Design review of a minibinder against Halobacterium salinarum NusA

The target was the probable transcription termination protein NusA from Halobacterium salinarum.

Target sequence: MTIRLSDEARQLIAVFETETDATAVDCLPDDDRVVYVVTAGEMGAAIGDGGSRVDALEATLGRSVVLVEDAPTAEGFVANALSPAAVYNVTVSENDTTVAYAEVAHEDKGVAIGADGTNIETAKELAARHFDIDDIQLT

Starting binder, 64 residues: NLRNREPKSAEEFLIVLEYYRRQAPTPEVIYRATQEFLAARPGQDELRAEVRRFAEAWFERRRR

Folding the sequences together gives this model.
């Protein structure tokens, strides 16, 4: 087993799976938002038509919700975690530390970083949890 | 990532695209994802027309 879930994360996953037609493999709760890693292929079910299901979930939780789609490879996962930035390629280097180098469209680097760096810091945390990646660098 | 995603249907693609549109106001993200989706499906005229209508409506809203 690769991911350890706190009692709070387990409860929030149960709410997610009750409120959407999707399942989640991980949850990072925070004071002002909750991040879910959604089972691959289930993003549409999690979001719902016009965002109806994700919006209802946010209302239930009283916090914003961020969805990251799971992937079977480190490269795919890092690309998904940087969504909606256009990621052209991800290369993982395993020297003294494991670093994912994500080729992001120049115009999308601000989107990949997010306000106050929150998107890329979330991506780094998830990449570490799921694939033992120490850092993500945008190229 | 939208580039690497294999959507189950046009509806599913549009649901996910709209979700990301709400987070990333740059039209380049929407345009690139739409073009890659269309390029992958050259023989599906109705699907392509639906996706084009969504993309055009998105650009019209941003022009206001």
């Amino acid at each position: 087993m690769t991911i350890r879930l706190s009692d709070e994360a387990r409860q929030l996953i149960a709410v997610f799976e009750t409120e959407t037609d999707a399942t989640a493999v991980d949850c990072l709760p925070d004071d002002d938002r909750v991040v879910y890693v959604v089972t691959a292929g289930e993003m549409g079910a999690a979001i719902g038509d016009g965002g109806s299901r994700v919006d209802a979930l946010e209302a239930t939780l009283g916090r914003s919700v961020v969805l990251v789609e799971d992937a079977p490879t480190a490269e795919g996962f890092v690309a998904n975690a940087l969504s909606p930035a256009a990621v052209y390629n991800v290369t993982v280097s395993e020297n003294d530390t494991t670093v994912a180098y994500a080729e992001v469209a120049h115009e999308d680097k601000g989107v990949a970083i997010g306000a106050d760096g929150t998107n890329i810091e979330t991506a780094k945390e998830l990449a570490a949890r799921h694939f033992d990646i120490d850092d993500i660098q945008l190229t | 990532n939208l580039r690497n995603r294999e959507p189950k249907s046009a509806e599913e693609f549009l649901i996910v695209l709209e979700y990301y549109r709400r987070q990333a106001p740059t039209p380049e993200v929407i345009y690139r994802a739409t073009q890659e989706f269309l390029a992958a499906r050259p023989g599906q005229d109705e699907l392509r027309a639906e996706v084009r209508r969504f993309a055009e409506a998105w650009f019209e809203r941003r022009r206001r």

The site on NusA ran from a largely nonpolar patch around Met43, Ile47 and Val54, past Glu69 and the stretch from Ser83 to Tyr88, to a helix bearing Glu107, Asp108 and Val111. All structures and binding outcomes here were computed, not measured. The starting binder, which had no reliable placement on the target, served as the first working design.

1. When we introduced R5H/K8Y/E12H/R22A, what we saw was looser predicted binding. The changes removed charged side chains from the binder's opening loop (Arg5, Lys8) and first helix (Glu12, Arg22). Neither version could be placed reliably on NusA, so contacts did not explain the result. The candidate was set aside.

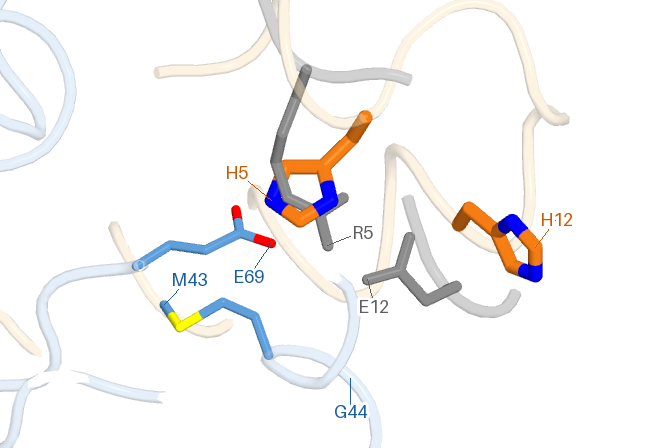
R5H and E12H near target Met43, Gly44 and Glu69, with old side chains in gray, new ones in orange and target residues in blue. Dashes in these pictures mark polar contacts in a single prediction; only those that persist from model to model count as bonds in the text.

2. When the binder underwent N1H, its complex with the target was predicted to form less readily. An imidazole ring replaced the small amide at the tip of the opening loop. The binding arrangement remained uncertain, leaving no structural explanation, and the binder kept Asn1.

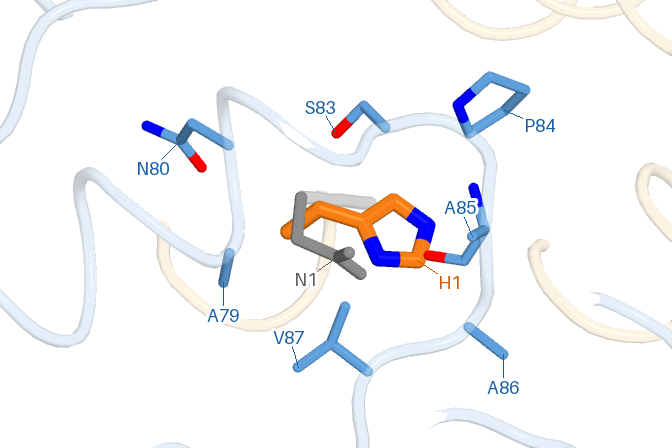
N1H beside target Ala79, Asn80 and Ser83 through Val87.

3. Bearing E12D/L17F/T26N/V29T, the binder was predicted to bind the target more strongly, and it now took up a defined position. Its Thr29, in the second helix, lay against target Asp108 and hydrogen-bonded to it, which a valine side chain cannot do. In the first helix, Asp12 only grazed target Gly44, while Phe17, like Asn26 in the following loop, made no lasting contact. The new hydroxyl plausibly helped, although it was not tested alone. This candidate became the working design.

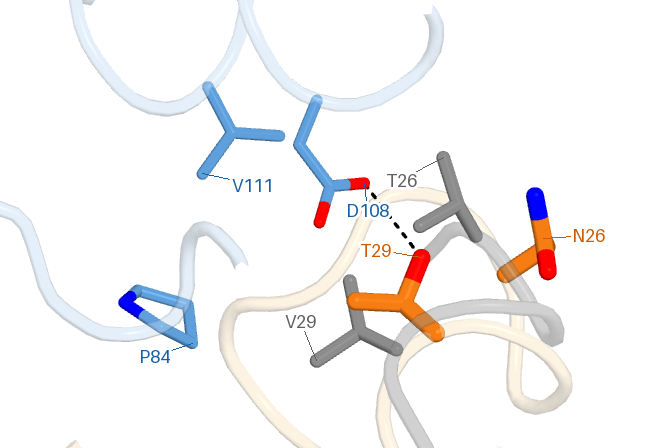
V29T and T26N with target Pro84, Asp108 and Val111.

4. What happened to predicted binding with R21L was that it stayed about level. Neither side chain at this first-helix position engaged NusA steadily. Elsewhere, binder Asn1 and Thr29 gained packing against target Val87 and Ala85, while losses included the salt bridge from binder Arg32 to target Asp108. These shifts may have offset one another. The change was not retained.

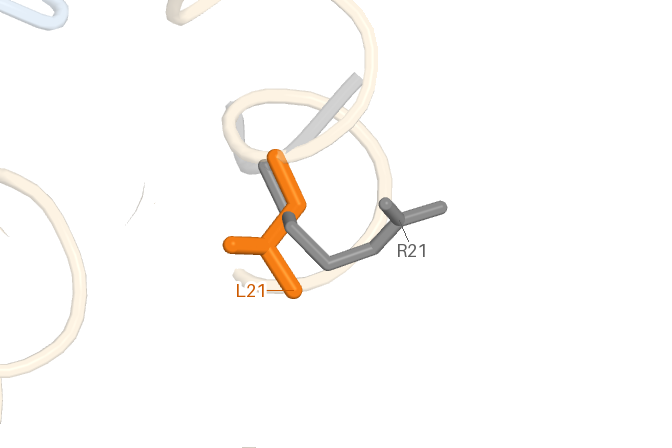
R21L, with no target residue near enough to be drawn.

5. Carrying R3L/R21L/A24S/F37G, the binder was greatly improved in predicted binding over the working design. Its Leu3 lost the arginine's faint contact with target Tyr88, Ser24 brushed target Pro84 as alanine had, and positions 21 and 37 stayed out of steady contact. The opening loop, however, gained hydrogen bonds from Asn1 to target Ser83 and the Val87 backbone, and from Asn4 to the target Gly76 backbone, while Asn1 gave up its bond to target Asn80. The benefit may thus have been indirect, and no single change could be credited. All four were carried forward.

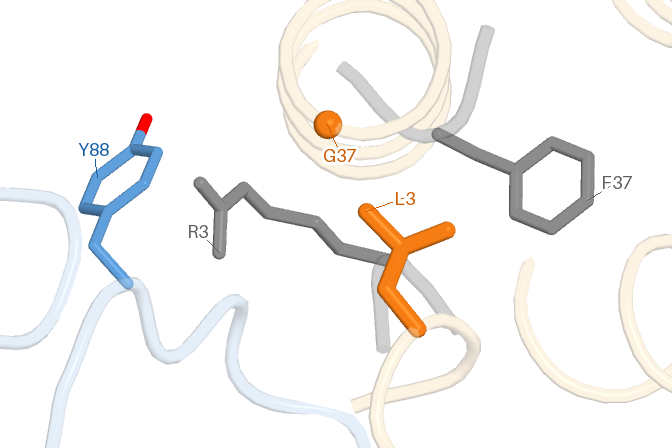
R3L and F37G with target Tyr88.

6. When we introduced I15H/V16I/T29Y/A33W, the result was much looser modelled binding. In the binder's first helix, His15 kept contact with target Asp49 but lost Gly44 and Ile47, whereas Ile16 added target Gly44. In the second helix, Tyr29 lost the threonine's hydrogen bond to target Glu107, and Trp33 spread across target Ala86 to Tyr88, bonding to the Val87 backbone. Binder Asn1 lost its own bonds to that backbone and to target Ser83 and Ala85, suggesting that the added bulk disturbed the fit. The working design stood.

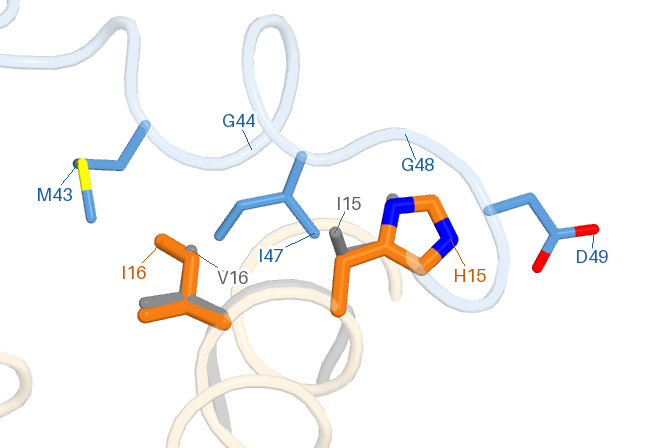
I15H and V16I against target Met43, Gly44, Ile47 and Asp49.

7. When the binder underwent N4P/R5L/K8I/N26D, the complex was expected to form less readily. Its opening loop lost the hydrogen bonds from Asn4 to target Gly76 and Asn80, the salt bridge from Arg5 to target Glu69, and the bond from Lys8 to the target Gly41 backbone. Binder Asn26 had been bonding to target Asp108 and the Glu107 backbone, but aspartate instead set a negative charge beside Asp108. Lost polar contacts and repulsion were both plausible causes. None of the changes was kept.

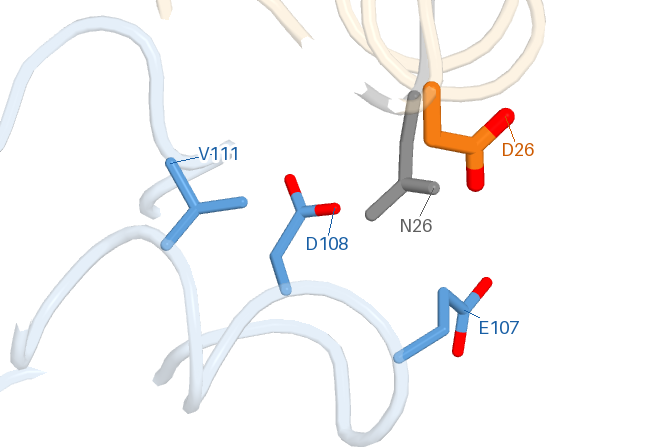
N26D with target Glu107, Asp108 and Val111.

8. Bearing N1H/N4Y/Y19W/N26R, the binder bound with roughly unchanged predicted strength. Its His1 lay along target Ser83 to Ala85, and Tyr4 exchanged the asparagine's hydrogen bonds for others to target Asn89 and the Val90 backbone. Binder Trp19 covered target Ile47, Val54 and Leu67, as tyrosine had. Binder Arg26 lost the bond to target Asp108 but held the Glu107 backbone, with a charge suited to that acidic helix. The new contacts seemed to substitute for the old, and the working design was retained.

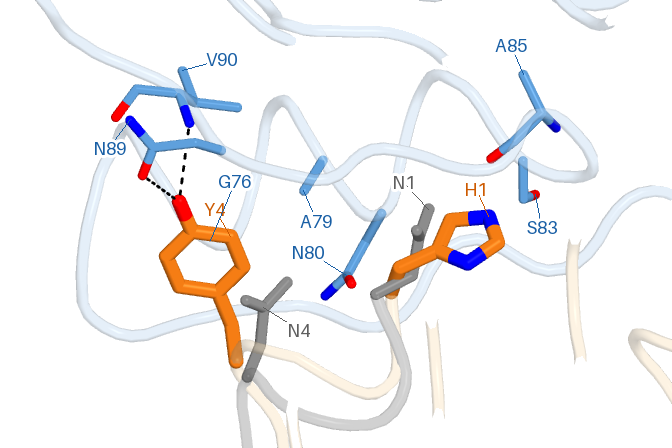
N1H and N4Y among target Gly76, Ala79, Asn80, Ser83, Ala85, Asn89 and Val90.

9. What happened to computed binding with R5F/K8R/N26E/T29A was that it went down. Binder Phe5 could not keep the salt bridge to target Glu69, and Arg8, though still positive, let go of target Gly41. Binder Glu26 and Ala29 lost the hydrogen bonds to the acidic helix and merely skimmed target Val111 and Asp108, respectively. Polar anchoring thus appeared to suffer in both regions, and the candidate was dropped.

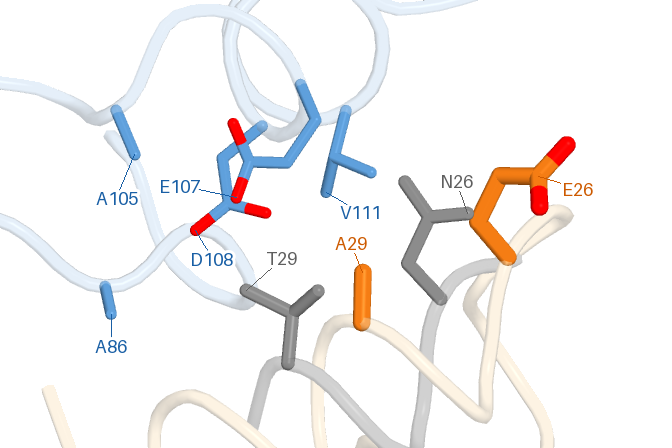
T29A and N26E near target Ala86, Glu107, Asp108 and Val111.

10. Carrying Y20V, the binder was improved in predicted binding relative to the working design. Its Tyr20, in the first helix, had rested on target Ser83 and hydrogen-bonded to it, whereas valine settled against the neighbouring Pro84. Binder Asn4 also gained packing against target Gly76. Because the change came alone, the gain belonged to it, probably because a compact nonpolar group suited the proline ring. This became the working design.

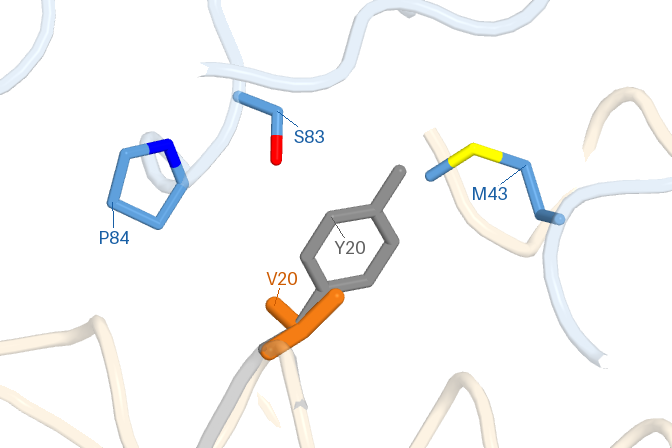
Y20V with target Met43, Ser83 and Pro84.

11. When we introduced F17L/L21R/N26P/E56D, what we saw was far looser predicted binding, and the binder could no longer be placed reliably. Of the residues replaced, only Asn26 had been in steady contact, bonding to target Glu107 and Asp108. Proline lacks that side-chain amide and constrains the loop, making it the likeliest cause, though the three helix changes may have contributed. The candidate was discarded.

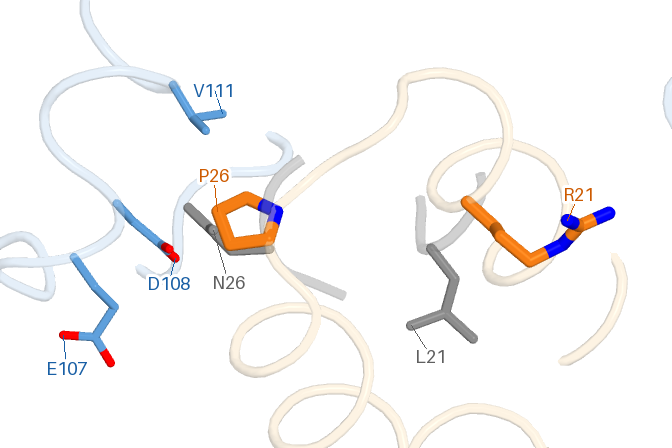
N26P and L21R with target Glu107, Asp108 and Val111.

12. When the binder underwent N4H/P25F/R32Y/E36N, its complex was predicted to form much less readily. Binder Pro25 had nestled against target Val111 and Arg32 had paired with target Glu107, but neither aromatic replacement held a contact. Binder His4 traded packing at target Gly76 for glancing contact with Ala79 and Val87, and Asn36 lost a marginal contact with target Tyr88. A weaker hold on the acidic helix was a reasonable explanation. The working design stayed as it was.

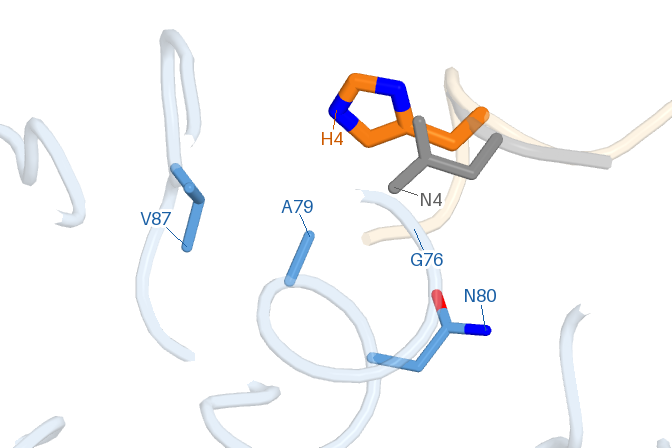
N4H beside target Gly76, Ala79, Asn80 and Val87.

13. Bearing Y19F, the binder held the target with about the same computed strength. This first-helix ring covered target Ile47 and Val54 with or without its hydroxyl. Together with the tryptophan in candidate 8, that suggested the aromatic surface was what counted. The opening loop shifted, with Leu2 and Leu3 gaining packing as Asn1 lost bonds to the target backbone. The binder kept Tyr19.

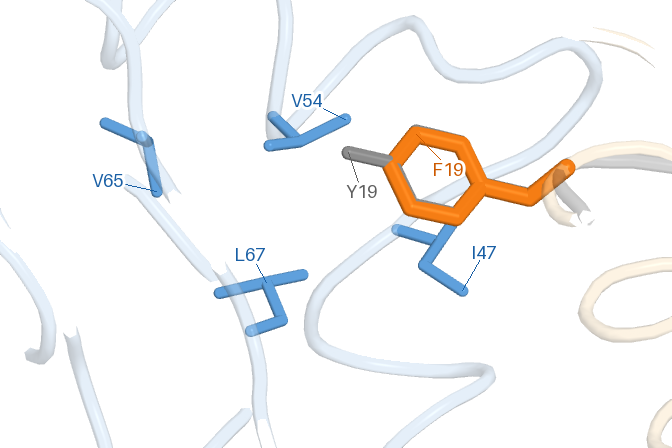
Y19F among target Ile47, Val54, Val65 and Leu67.

14. What happened to predicted binding with R5L/F13L/N26D/A40D was that it fell sharply. Binder Leu5 still touched target Glu69 but offered no salt bridge, and Asp26 replaced hydrogen bonds with a like charge close to target Glu107 and Asp108. Binder helix positions 13 and 40 made no steady contact before or after, although effects on the fold were possible. As in candidate 7, poorer charge matching probably contributed. The changes were not adopted.

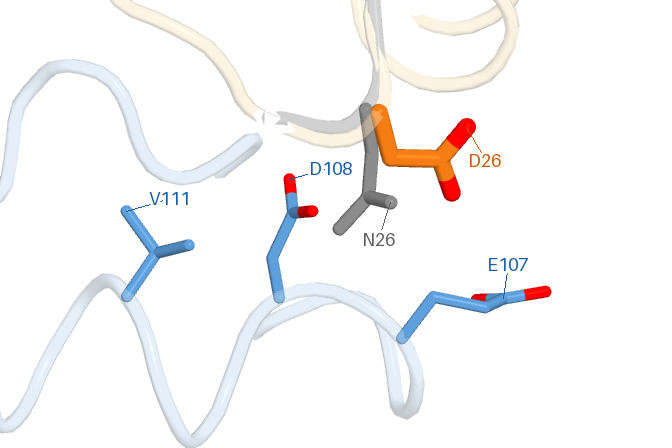
N26D near target Glu107, Asp108 and Val111.

15. Carrying S9T/Q23L/N26E/T29A, the binder was severely impaired in modelled binding relative to the working design. Its position 9 stayed off the interface, and Leu23 lay against target Pro84 as glutamine had. Binder Glu26 only grazed target Glu107 and Asp108, while Ala29 kept its packing at Glu107 without the hydrogen bond. This pair had also appeared in candidate 9, again pointing to the lost bonds and added negative charge. The working design was kept.

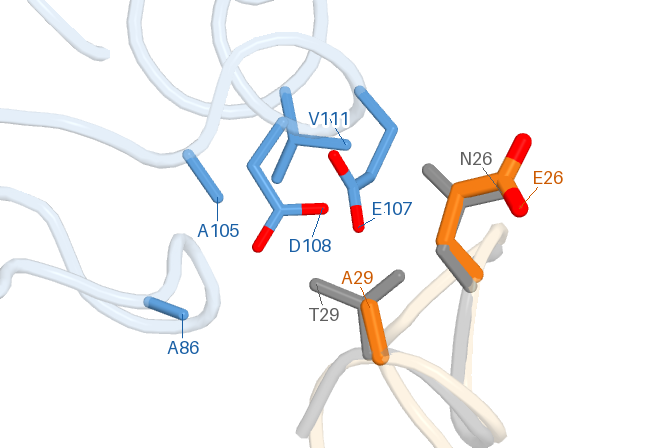
T29A and N26E with target Ala105, Glu107, Asp108 and Val111.

16. When we introduced R5L/I15A/P25A/T29A, the prediction was for much looser binding, with no dependable placement on NusA. The old side chains had supplied, in order, the salt bridge to target Glu69, packing at Gly44 and Ile47, packing at Val111, and a hydrogen bond to Glu107. Removing support across the site probably explained the loss, but the individual contributions could not be separated. The candidate was set aside.

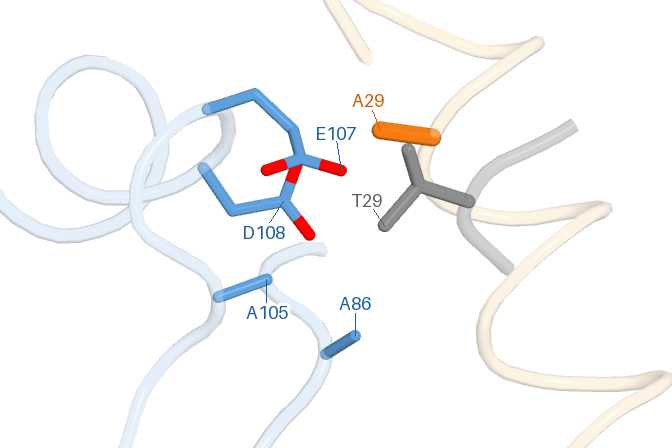
T29A with target Ala86, Ala105, Glu107 and Asp108.

The best design overall was candidate 10, which carried R3L/E12D/L17F/Y20V/R21L/A24S/T26N/V29T/F37G. It was predicted to bind far better than the starting binder, through a confidently modelled interface.

Final sequence: NLLNREPKSAEDFLIVFEYVLRQSPNPETIYRATQEGLAARPGQDELRAEVRRFAEAWFERRRR

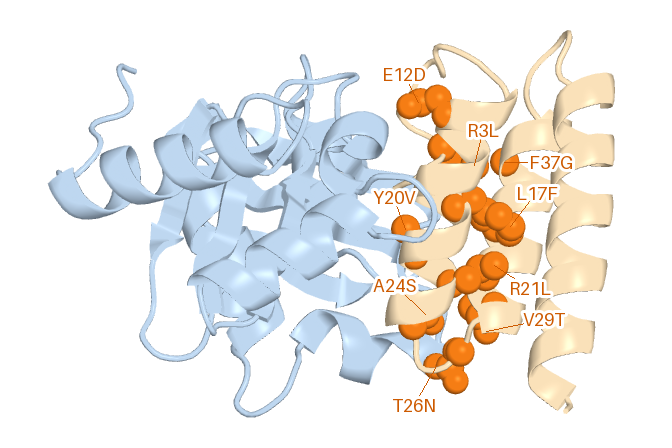
The whole final complex, with NusA in pale blue, the binder in pale orange and side chains that differ from the start as orange spheres.

At the target's acidic helix, the predictions favored hydrogen-bond donors and positive charge. Binder Asn26 bonded to target Glu107 and Asp108, Thr29 and Arg32 engaged target Glu107, and Pro25 covered target Val111. At the nonpolar patch around target Met43, Ile47 and Val54, they favored binder Ile15, Val16 and an aromatic ring at 19, flanked by a salt bridge from binder Arg22 to target Asp55.

Over the target's central stretch, valine was preferred to tyrosine at binder position 20, the only gain traced to a single change. It shared target Pro84 with binder Gln23, while binder Ile30 and Ala33 met target Ala86 and Tyr88. In the opening loop, the favored arrangement had Asn1 and Lys8 bonding to the target backbone and Arg5 pairing with target Glu69.

The predictions disfavored candidates with an acid or proline at binder position 26, those that replaced Arg5, Lys8, Ile15, Pro25 or Thr29, and those with large aromatics at 32 or 33. These changes always came in groups, so each warning remained an inference, best supported where it recurred most, at positions 5, 26 and 29.